Biochemist: The target is small ribosomal subunit protein uS8 from Fokinia, possibly just one domain of it: MSLNSIFCDSITRIRNACMVKRDFTILQYSKLLVNLLNLLKTEGYIEGFEIFEERKGVRFIKVTLKYYHSQSVIKKIGVVSRPGCKVYTGADRIPRYMDGLGTVILSTPKGLLPDREAREMKVGGEVLAVVL

The starting design is a 90-residue minibinder: SQEEEDEKKKFVDLLEAEDENGNLIVAVVYKDENGEYGAISIFMHELPEEARRRIRALAARANRADMQGDFDEMDRLLRRIVKVYRRAEQ

Modelled complex:
Amino acid sequence: MSLNSIFCDSITRIRNACMVKRDFTILQYSKLLVNLLNLLKTEGYIEGFEIFEERKGVRFIKVTLKYYHSQSVIKKIGVVSRPGCKVYTGADRIPRYMDGLGTVILSTPKGLLPDREAREMKVGGEVLAVVL
Amino acid sequence: SQEEEDEKKKFVDLLEAEDENGNLIVAVVYKDENGEYGAISIFMHELPEEARRRIRALAARANRADMQGDFDEMDRLLRRIVKVYRRAEQ
């Protein structure tokens, strides 16, 4: 399974776990996912995450999902840039998701950033995902 | 014994992964008696064809139970996967 396939599958796993109101989900480890999860934690979408290793070279991530009044804090999450159909934006054309109520996640030269920070830093990049 | 250790586990998740050579791993994730998370990694290419078929069928059912939020059924199915694997290991 390629890295991009892992990213897409992981977004699907997060979405599904939220829909059934599970306390957590498990993801396959990747550096991209750790960066995404740090961003989601900082933006208040998840409680946190931790990495565990079953044996040398086989790592997983436990993501603790966040709820408010028994409703998932994550309302929507989706992949934008896919293998074979990458989506890029310049610093002056960073899209808004749900009229700014949501977050657009960008891979930039400055790292993985939410759209708010990408605009402040005046950097563009690859549009990876959106979350509400 | 391995069976006694497995009885103490709560099986909570299943996912597909790859080893360093791209070989398919079916990972059965569990919570042990101390509350710590771990995984049983099933290297599918190392199993007899019959065991692979049974595990794939059970995994499909487990994925459906997960999508439906039926976590008791999921635990039951994951436990069956581990039993098939342990027997094939012998």

Which site are we discussing?

Structural biologist: A target surface combining helical residues such as Arg13, Asn16 and Val20, strand residues such as Phe24, Ile26, Phe52 and Phe60, and loop residues Met1 and Arg22. The starting design, our first reference, cannot be placed on it reliably. Every structure and outcome here is an unverified computed prediction, not a measurement.

Biochemist: What does L15F do to affinity?

Structural biologist: It reduces predicted affinity. The swap puts an aromatic ring on the binder's first strand, but neither version docks convincingly, so contacts cannot say why.

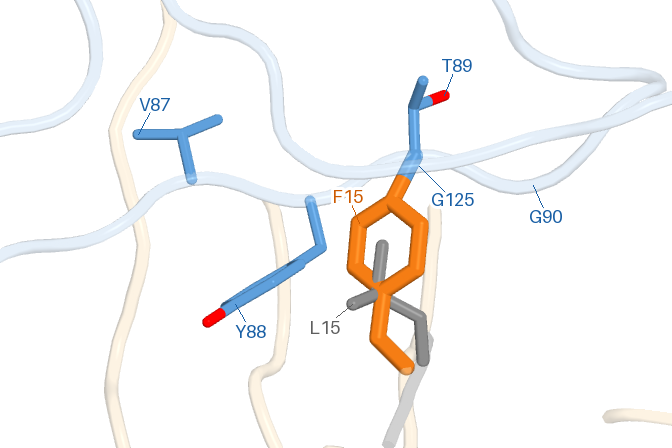
L15F near target Val87, Tyr88 and Thr89, with the old binder laid onto the new pose; old side chains are gray, new ones orange and target residues blue. Only one of the repeated predictions is pictured each time, with dashes for its possible hydrogen bonds; the description keeps to bonds found in a majority of the models.

Biochemist: Would I regret ordering A27L+S41K?

Structural biologist: Probably; modelled binding gets worse. The binder's second strand gains a larger hydrophobe and its third a positive charge. Docking stays uncertain, and neither swap can be blamed individually.

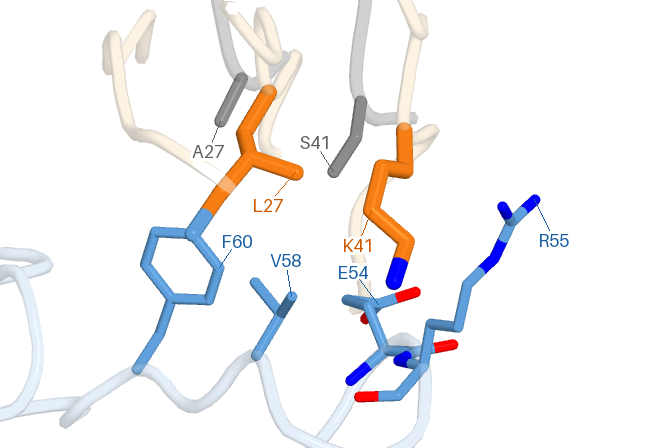
A27L+S41K with target Glu54, Arg55, Val58 and Phe60.

Biochemist: Would the F71V variant outcompete the reference?

Structural biologist: No, it is predicted to lose. The binder's third helix gives up a ring for a small branched side chain, with no dependable interface to interpret before or after.

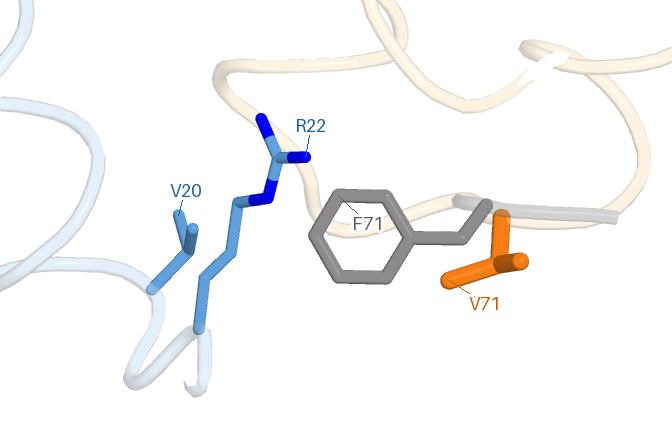
F71V with target Val20 and Arg22.

Biochemist: Does M67E make the binder stickier?

Structural biologist: No, it is about equally sticky in the prediction. The new glutamate on the binder's second helix grazes target Val20, where the methionine had no reliable placement. The reference stays.

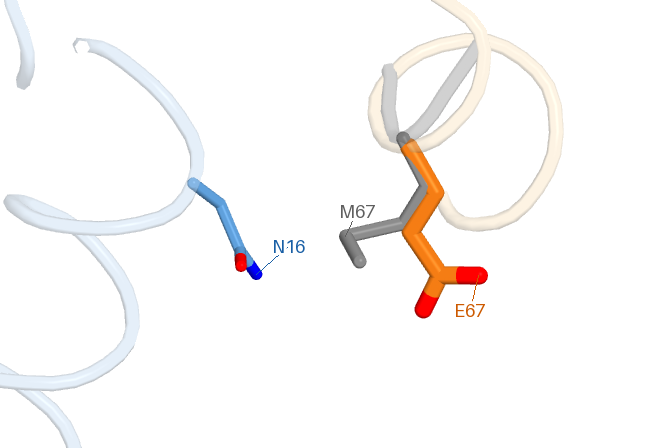
M67E with target Asn16.

Biochemist: What would you expect from A39Y+M67F?

Structural biologist: Expect weaker binding. Aromatic rings on the binder's third strand and second helix still leave it without a settled position, and their effects cannot be separated.

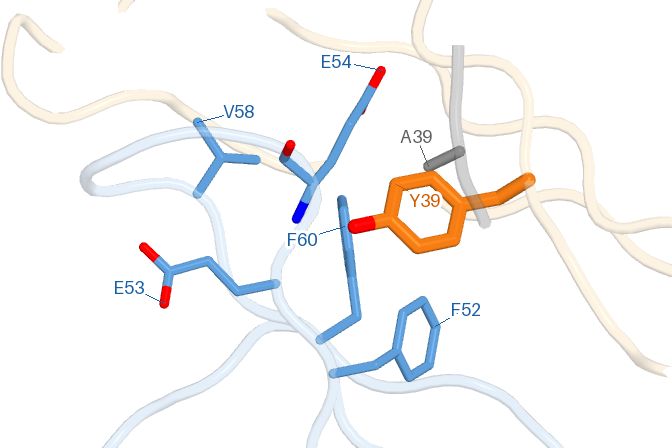
A39Y, from A39Y+M67F, with target Phe52, Glu54 and Phe60.

Biochemist: How does A27N affect affinity?

Structural biologist: It raises predicted affinity. The binder now has a credible placement, with Asn27 on its second strand resting against target Phe60. An amide can lie against an aromatic ring, and may reach further than alanine without leucine's greasy bulk, although the earlier leucine came with another swap. This becomes the reference.

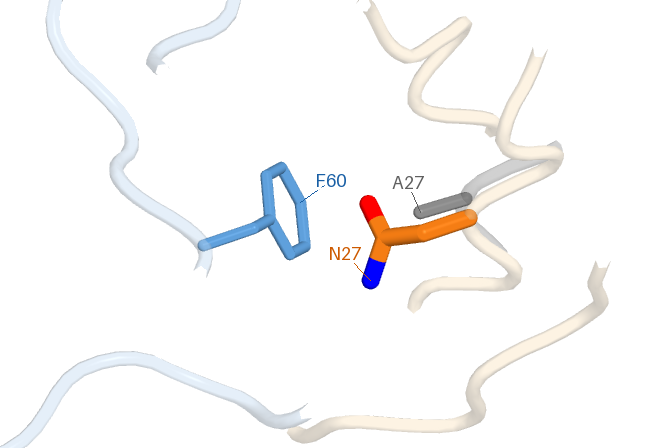
A27N with target Phe60.

Biochemist: On that background, is L15F an order I'd regret?

Structural biologist: Very probably; computed binding gets far worse. Binder Leu15 nestles among target Arg13, Leu27 and Gln28, and with phenylalanine the docking becomes unreliable. Having lost on both backgrounds, the rigid ring may simply fit less well than leucine.

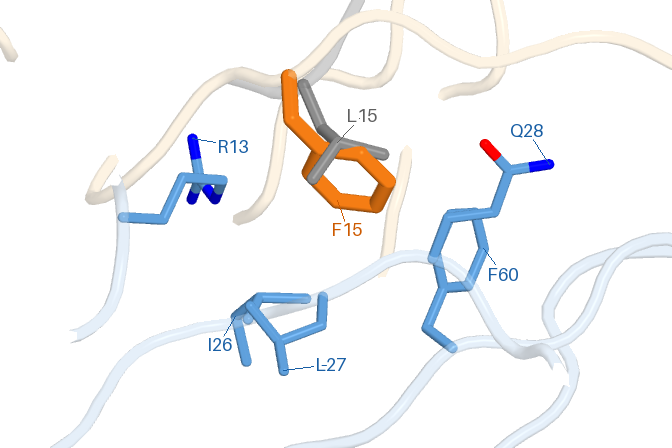
L15F with target Arg13, Ile26, Leu27, Gln28 and Phe60.

Biochemist: Would G38R+F43R outcompete the reference?

Structural biologist: Yes, the model suggests it would. Both lie on the binder's third strand. Arg38 only brushes target Phe52, as the glycine did. Phe43 had no consistent partner, and Arg43 sits near target Lys56, a like charge that would ordinarily repel it. These contacts don't explain the gain, and neither swap earns separate credit. Both join A27N in the reference.

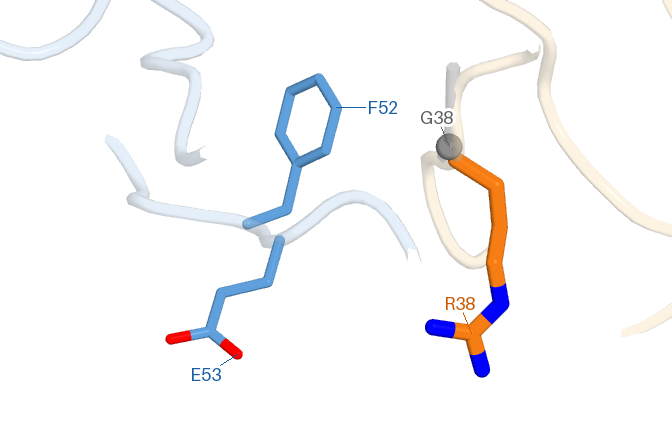
G38R, from G38R+F43R, with target Phe52 and Glu53.

Biochemist: Is the binder stickier with S41Y?

Structural biologist: No, it is predicted to be much less sticky. Binder Ser41, on the third strand, skims target Glu54. The tyrosine leans on target Val58 instead, and binder Ala39 gains a backbone hydrogen bond to Glu54. Those look like gains, so the contacts leave the loss unexplained.

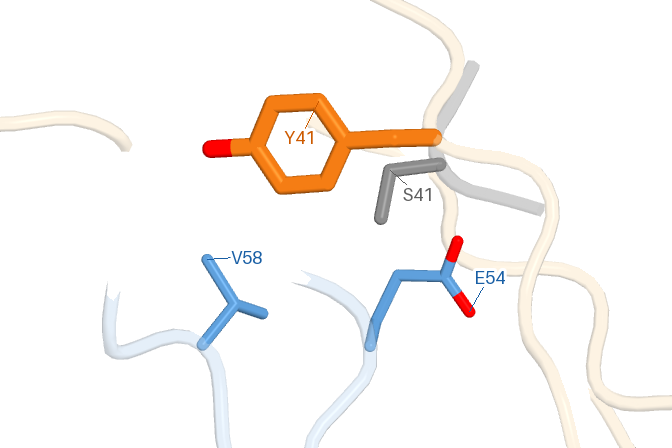
S41Y with target Glu54 and Val58.

Biochemist: What should I expect if Y37L+R43D is tested?

Structural biologist: Weaker binding, most likely. On the binder's third strand, Leu37 keeps tyrosine's target partners, Phe24, Phe52 and Lys62, while Asp43 trades the like-charge pairing for a salt bridge with target Arg55. But contacts rearrange elsewhere: binder Leu15 leaves target Ile26 for Phe60, and binder Val29 loses target Phe52. That reshuffling may outweigh the salt bridge, though I cannot assign it to either swap.

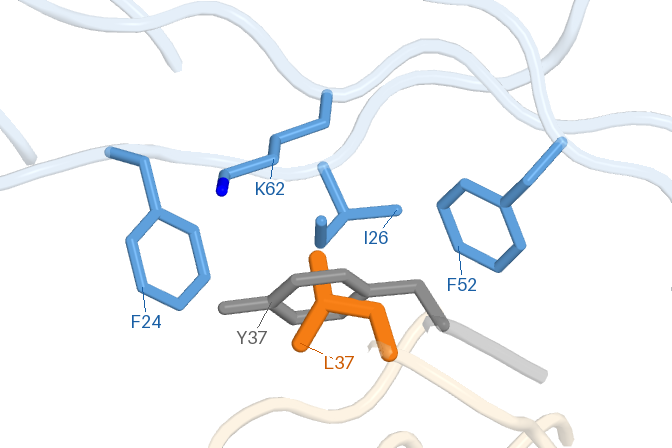
Y37L, from Y37L+R43D, with target Phe24, Ile26, Phe52 and Lys62.

Biochemist: What happens to affinity with G69N?

Structural biologist: Predicted affinity falls sharply. Binder Gly69 sits in a loop, just within reach of target Val20, and with asparagine the complex is no longer well defined. The loop may need glycine's backbone freedom, or lack room for a side chain.

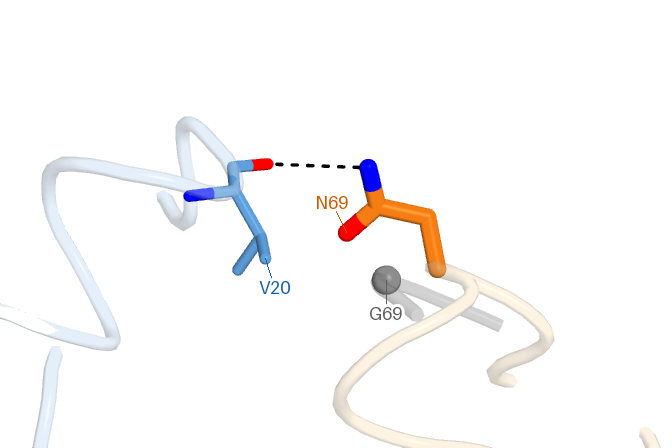
G69N with target Val20.

Biochemist: Would ordering D66Y be a mistake, binding-wise?

Structural biologist: No, it improves predicted binding greatly. Binder Asp66, on the second helix, only glances off target Val20 and Arg22. Tyrosine settles against both and also reaches target Asn16 and Ala17. Its broad ring probably covers this helical surface and the arginine's long side chain as a short carboxylate cannot. The reference now includes D66Y.

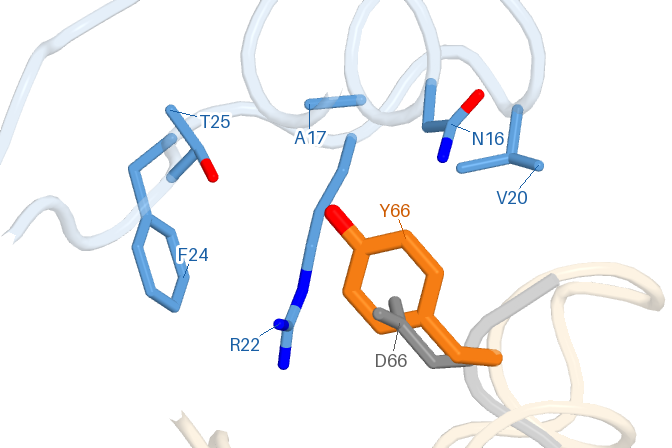
D66Y with target Asn16, Ala17, Val20 and Arg22.

Biochemist: Could Y37R beat that reference for the target?

Structural biologist: No, it is expected to lose badly. Binder Tyr37 lies against target Phe52 and Lys62, and arginine leaves no trustworthy docking. It removes a ring beside a phenylalanine and brings positive charge toward a lysine. Since the variant with leucine here also lost, the ring itself may matter.

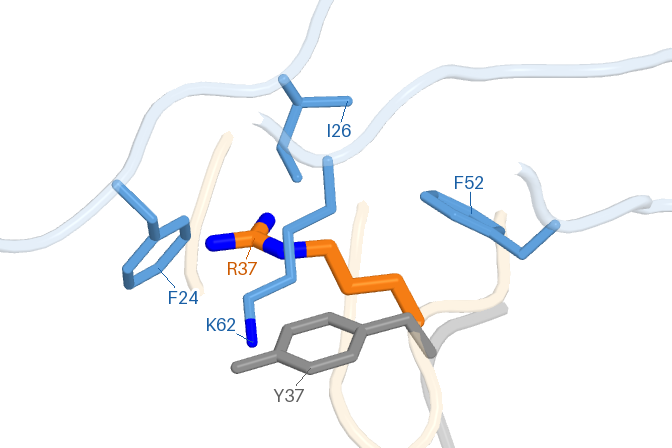
Y37R laid onto the earlier design's pose, with target Phe24, Ile26, Phe52 and Lys62.

Biochemist: Does V12M add stickiness?

Structural biologist: No, the modelled binder is far less sticky. Binder Val12, on the first strand, touches target Phe24 and makes a backbone hydrogen bond to target Arg22. With methionine the binder shifts, and that bond goes to target Arg13. Binder Lys10 gains a salt bridge with target Asp9, but the one between binder Asp13 and target Arg13 disappears, and binder Val29 and Tyr37 both leave target Phe52. Compact, branched valine may keep this strand aligned.

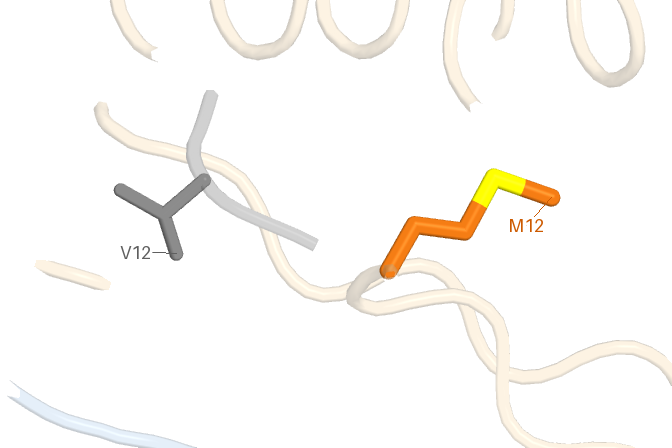
V12M, with the old binder laid onto the new pose and no target residue close enough to draw.

Biochemist: What would you anticipate from A39E?

Structural biologist: Expect much weaker binding. Binder Ala39, on the third strand, tucks against target Glu54 and Phe60, and glutamate makes the placement uncertain. Like charges could repel, but crowding is also plausible, and would fit the earlier loss with tyrosine here, albeit in a double swap.

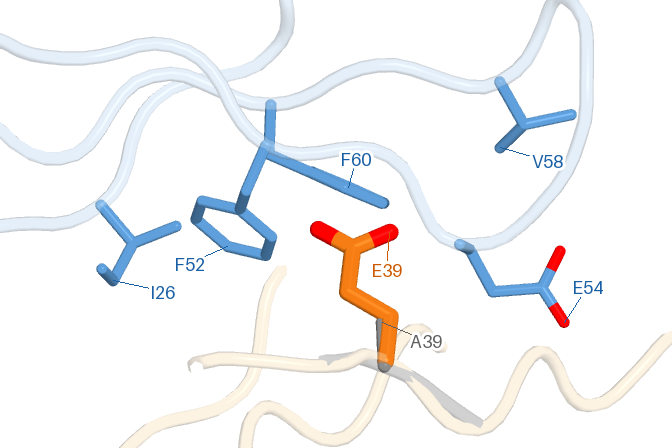
A39E laid onto the earlier design's pose, with target Phe52, Glu54 and Phe60.

Biochemist: What does A17P do to affinity?

Structural biologist: It greatly reduces computed affinity. Binder Ala17 makes only light contact with target Gln28, yet with proline the binder finds no convincing position. Proline lacks a backbone NH and suits strands poorly, so it may distort the first strand where it meets the target.

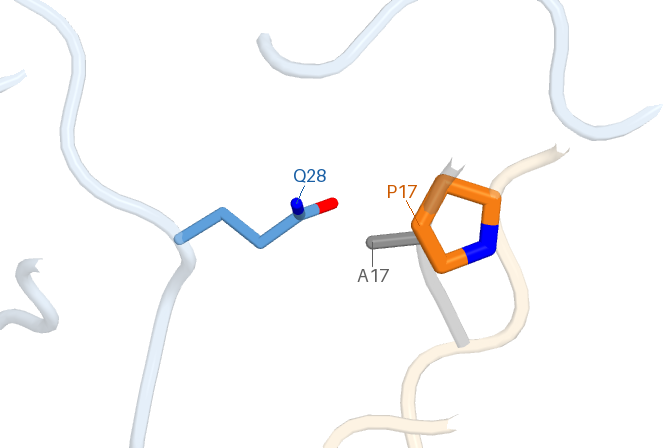
A17P with target Gln28.

Biochemist: Would I be sorry I ordered V12A+A17V?

Structural biologist: Very likely; predicted binding is far worse. Binder Val17 makes fuller contact than alanine, meeting target Met1 and Gln28, but the binder shifts. As with methionine, the backbone bond from binder position 12 moves from target Arg22 to Arg13, and binder Asp13 loses its salt bridge. Binder Tyr66 also loses target Ala17. The resemblance hints that losing valine at 12 matters, although this variant doesn't isolate it.

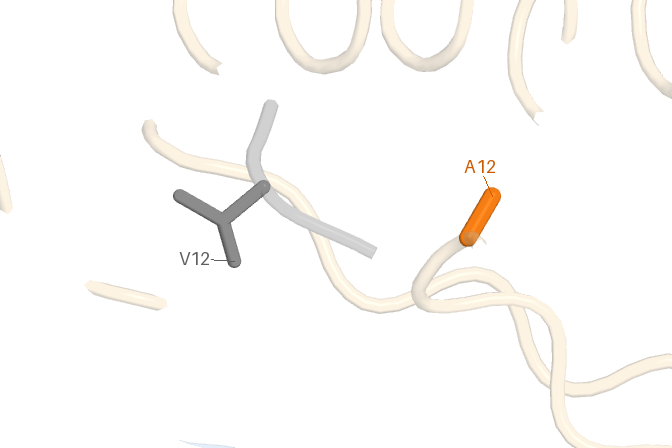
V12A, from V12A+A17V, with the old binder laid onto the new pose and no target residue close enough to draw.

Biochemist: Would F71V outcompete the current reference?

Structural biologist: No, the prediction has it losing. Binder Phe71 rests on target Arg22, whereas valine finds no lasting partner. Contacts shuffle elsewhere too, with binder Tyr66 losing target Asn16 and binder Leu15 losing target Arg13. Valine is probably too short to replace a ring against the arginine, consistent with its loss on the starting design.

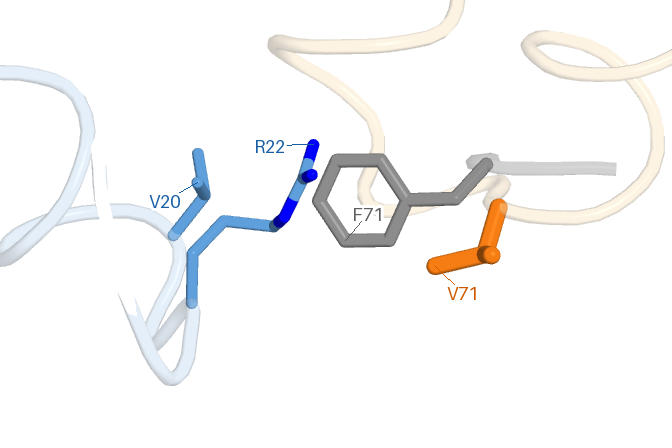
F71V with target Val20 and Arg22.

Biochemist: Which design comes out best overall?

Structural biologist: A27N+G38R+F43R+D66Y, which has a confidently modelled interface and is predicted to bind far better than the start: SQEEEDEKKKFVDLLEAEDENGNLIVNVVYKDENGEYRAISIRMHELPEEARRRIRALAARANRAYMQGDFDEMDRLLRRIVKVYRRAEQ

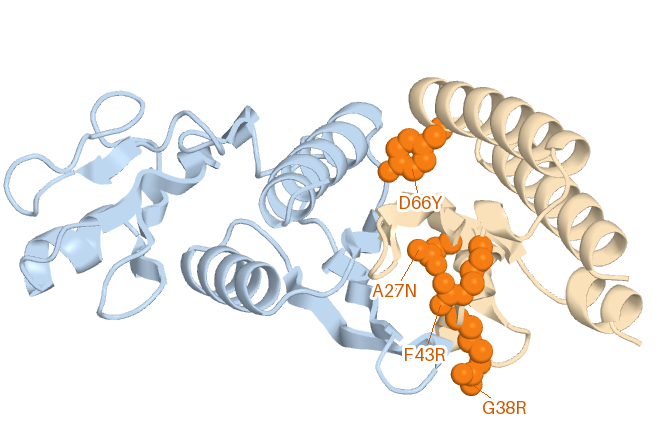
The whole final complex, with the target pale blue, the binder pale orange and side chains that differ from the start as orange spheres.

Biochemist: So what does this target want from a binder?

Structural biologist: The predictions favor a well-aligned first strand, with backbone hydrogen bonds from binder Val12, Leu14 and Glu16 to target Arg22, Arg13 and Gln28, respectively. They favor branched valine at binder position 12 against target Phe24, an acid at 13 pairing with target Arg13, and leucine at 15 beside target Ile26 and Leu27.

Over the target's aromatic strand surface, they favor binder Asn27 and small Ala39 against target Phe60, with hydrophobic binder Val29 and aromatic Tyr37 against target Phe52. On the binder's helices they favor rings: Tyr66 across target Asn16, Ala17, Val20 and Arg22, and Phe71 on that same arginine. Binder Met67 touches target Asn16, though glutamate there made little difference on the starting design. Binder Arg38 and Arg43 are supported only as a pair.

In the binder, the predictions argue against extra bulk at 15, 39 and 41, an acid at 39, arginine at 37, proline at 17, and giving up Val12, Gly69 or Phe71. They also caution against trusting a new salt bridge when established hydrophobic contacts are lost along the way.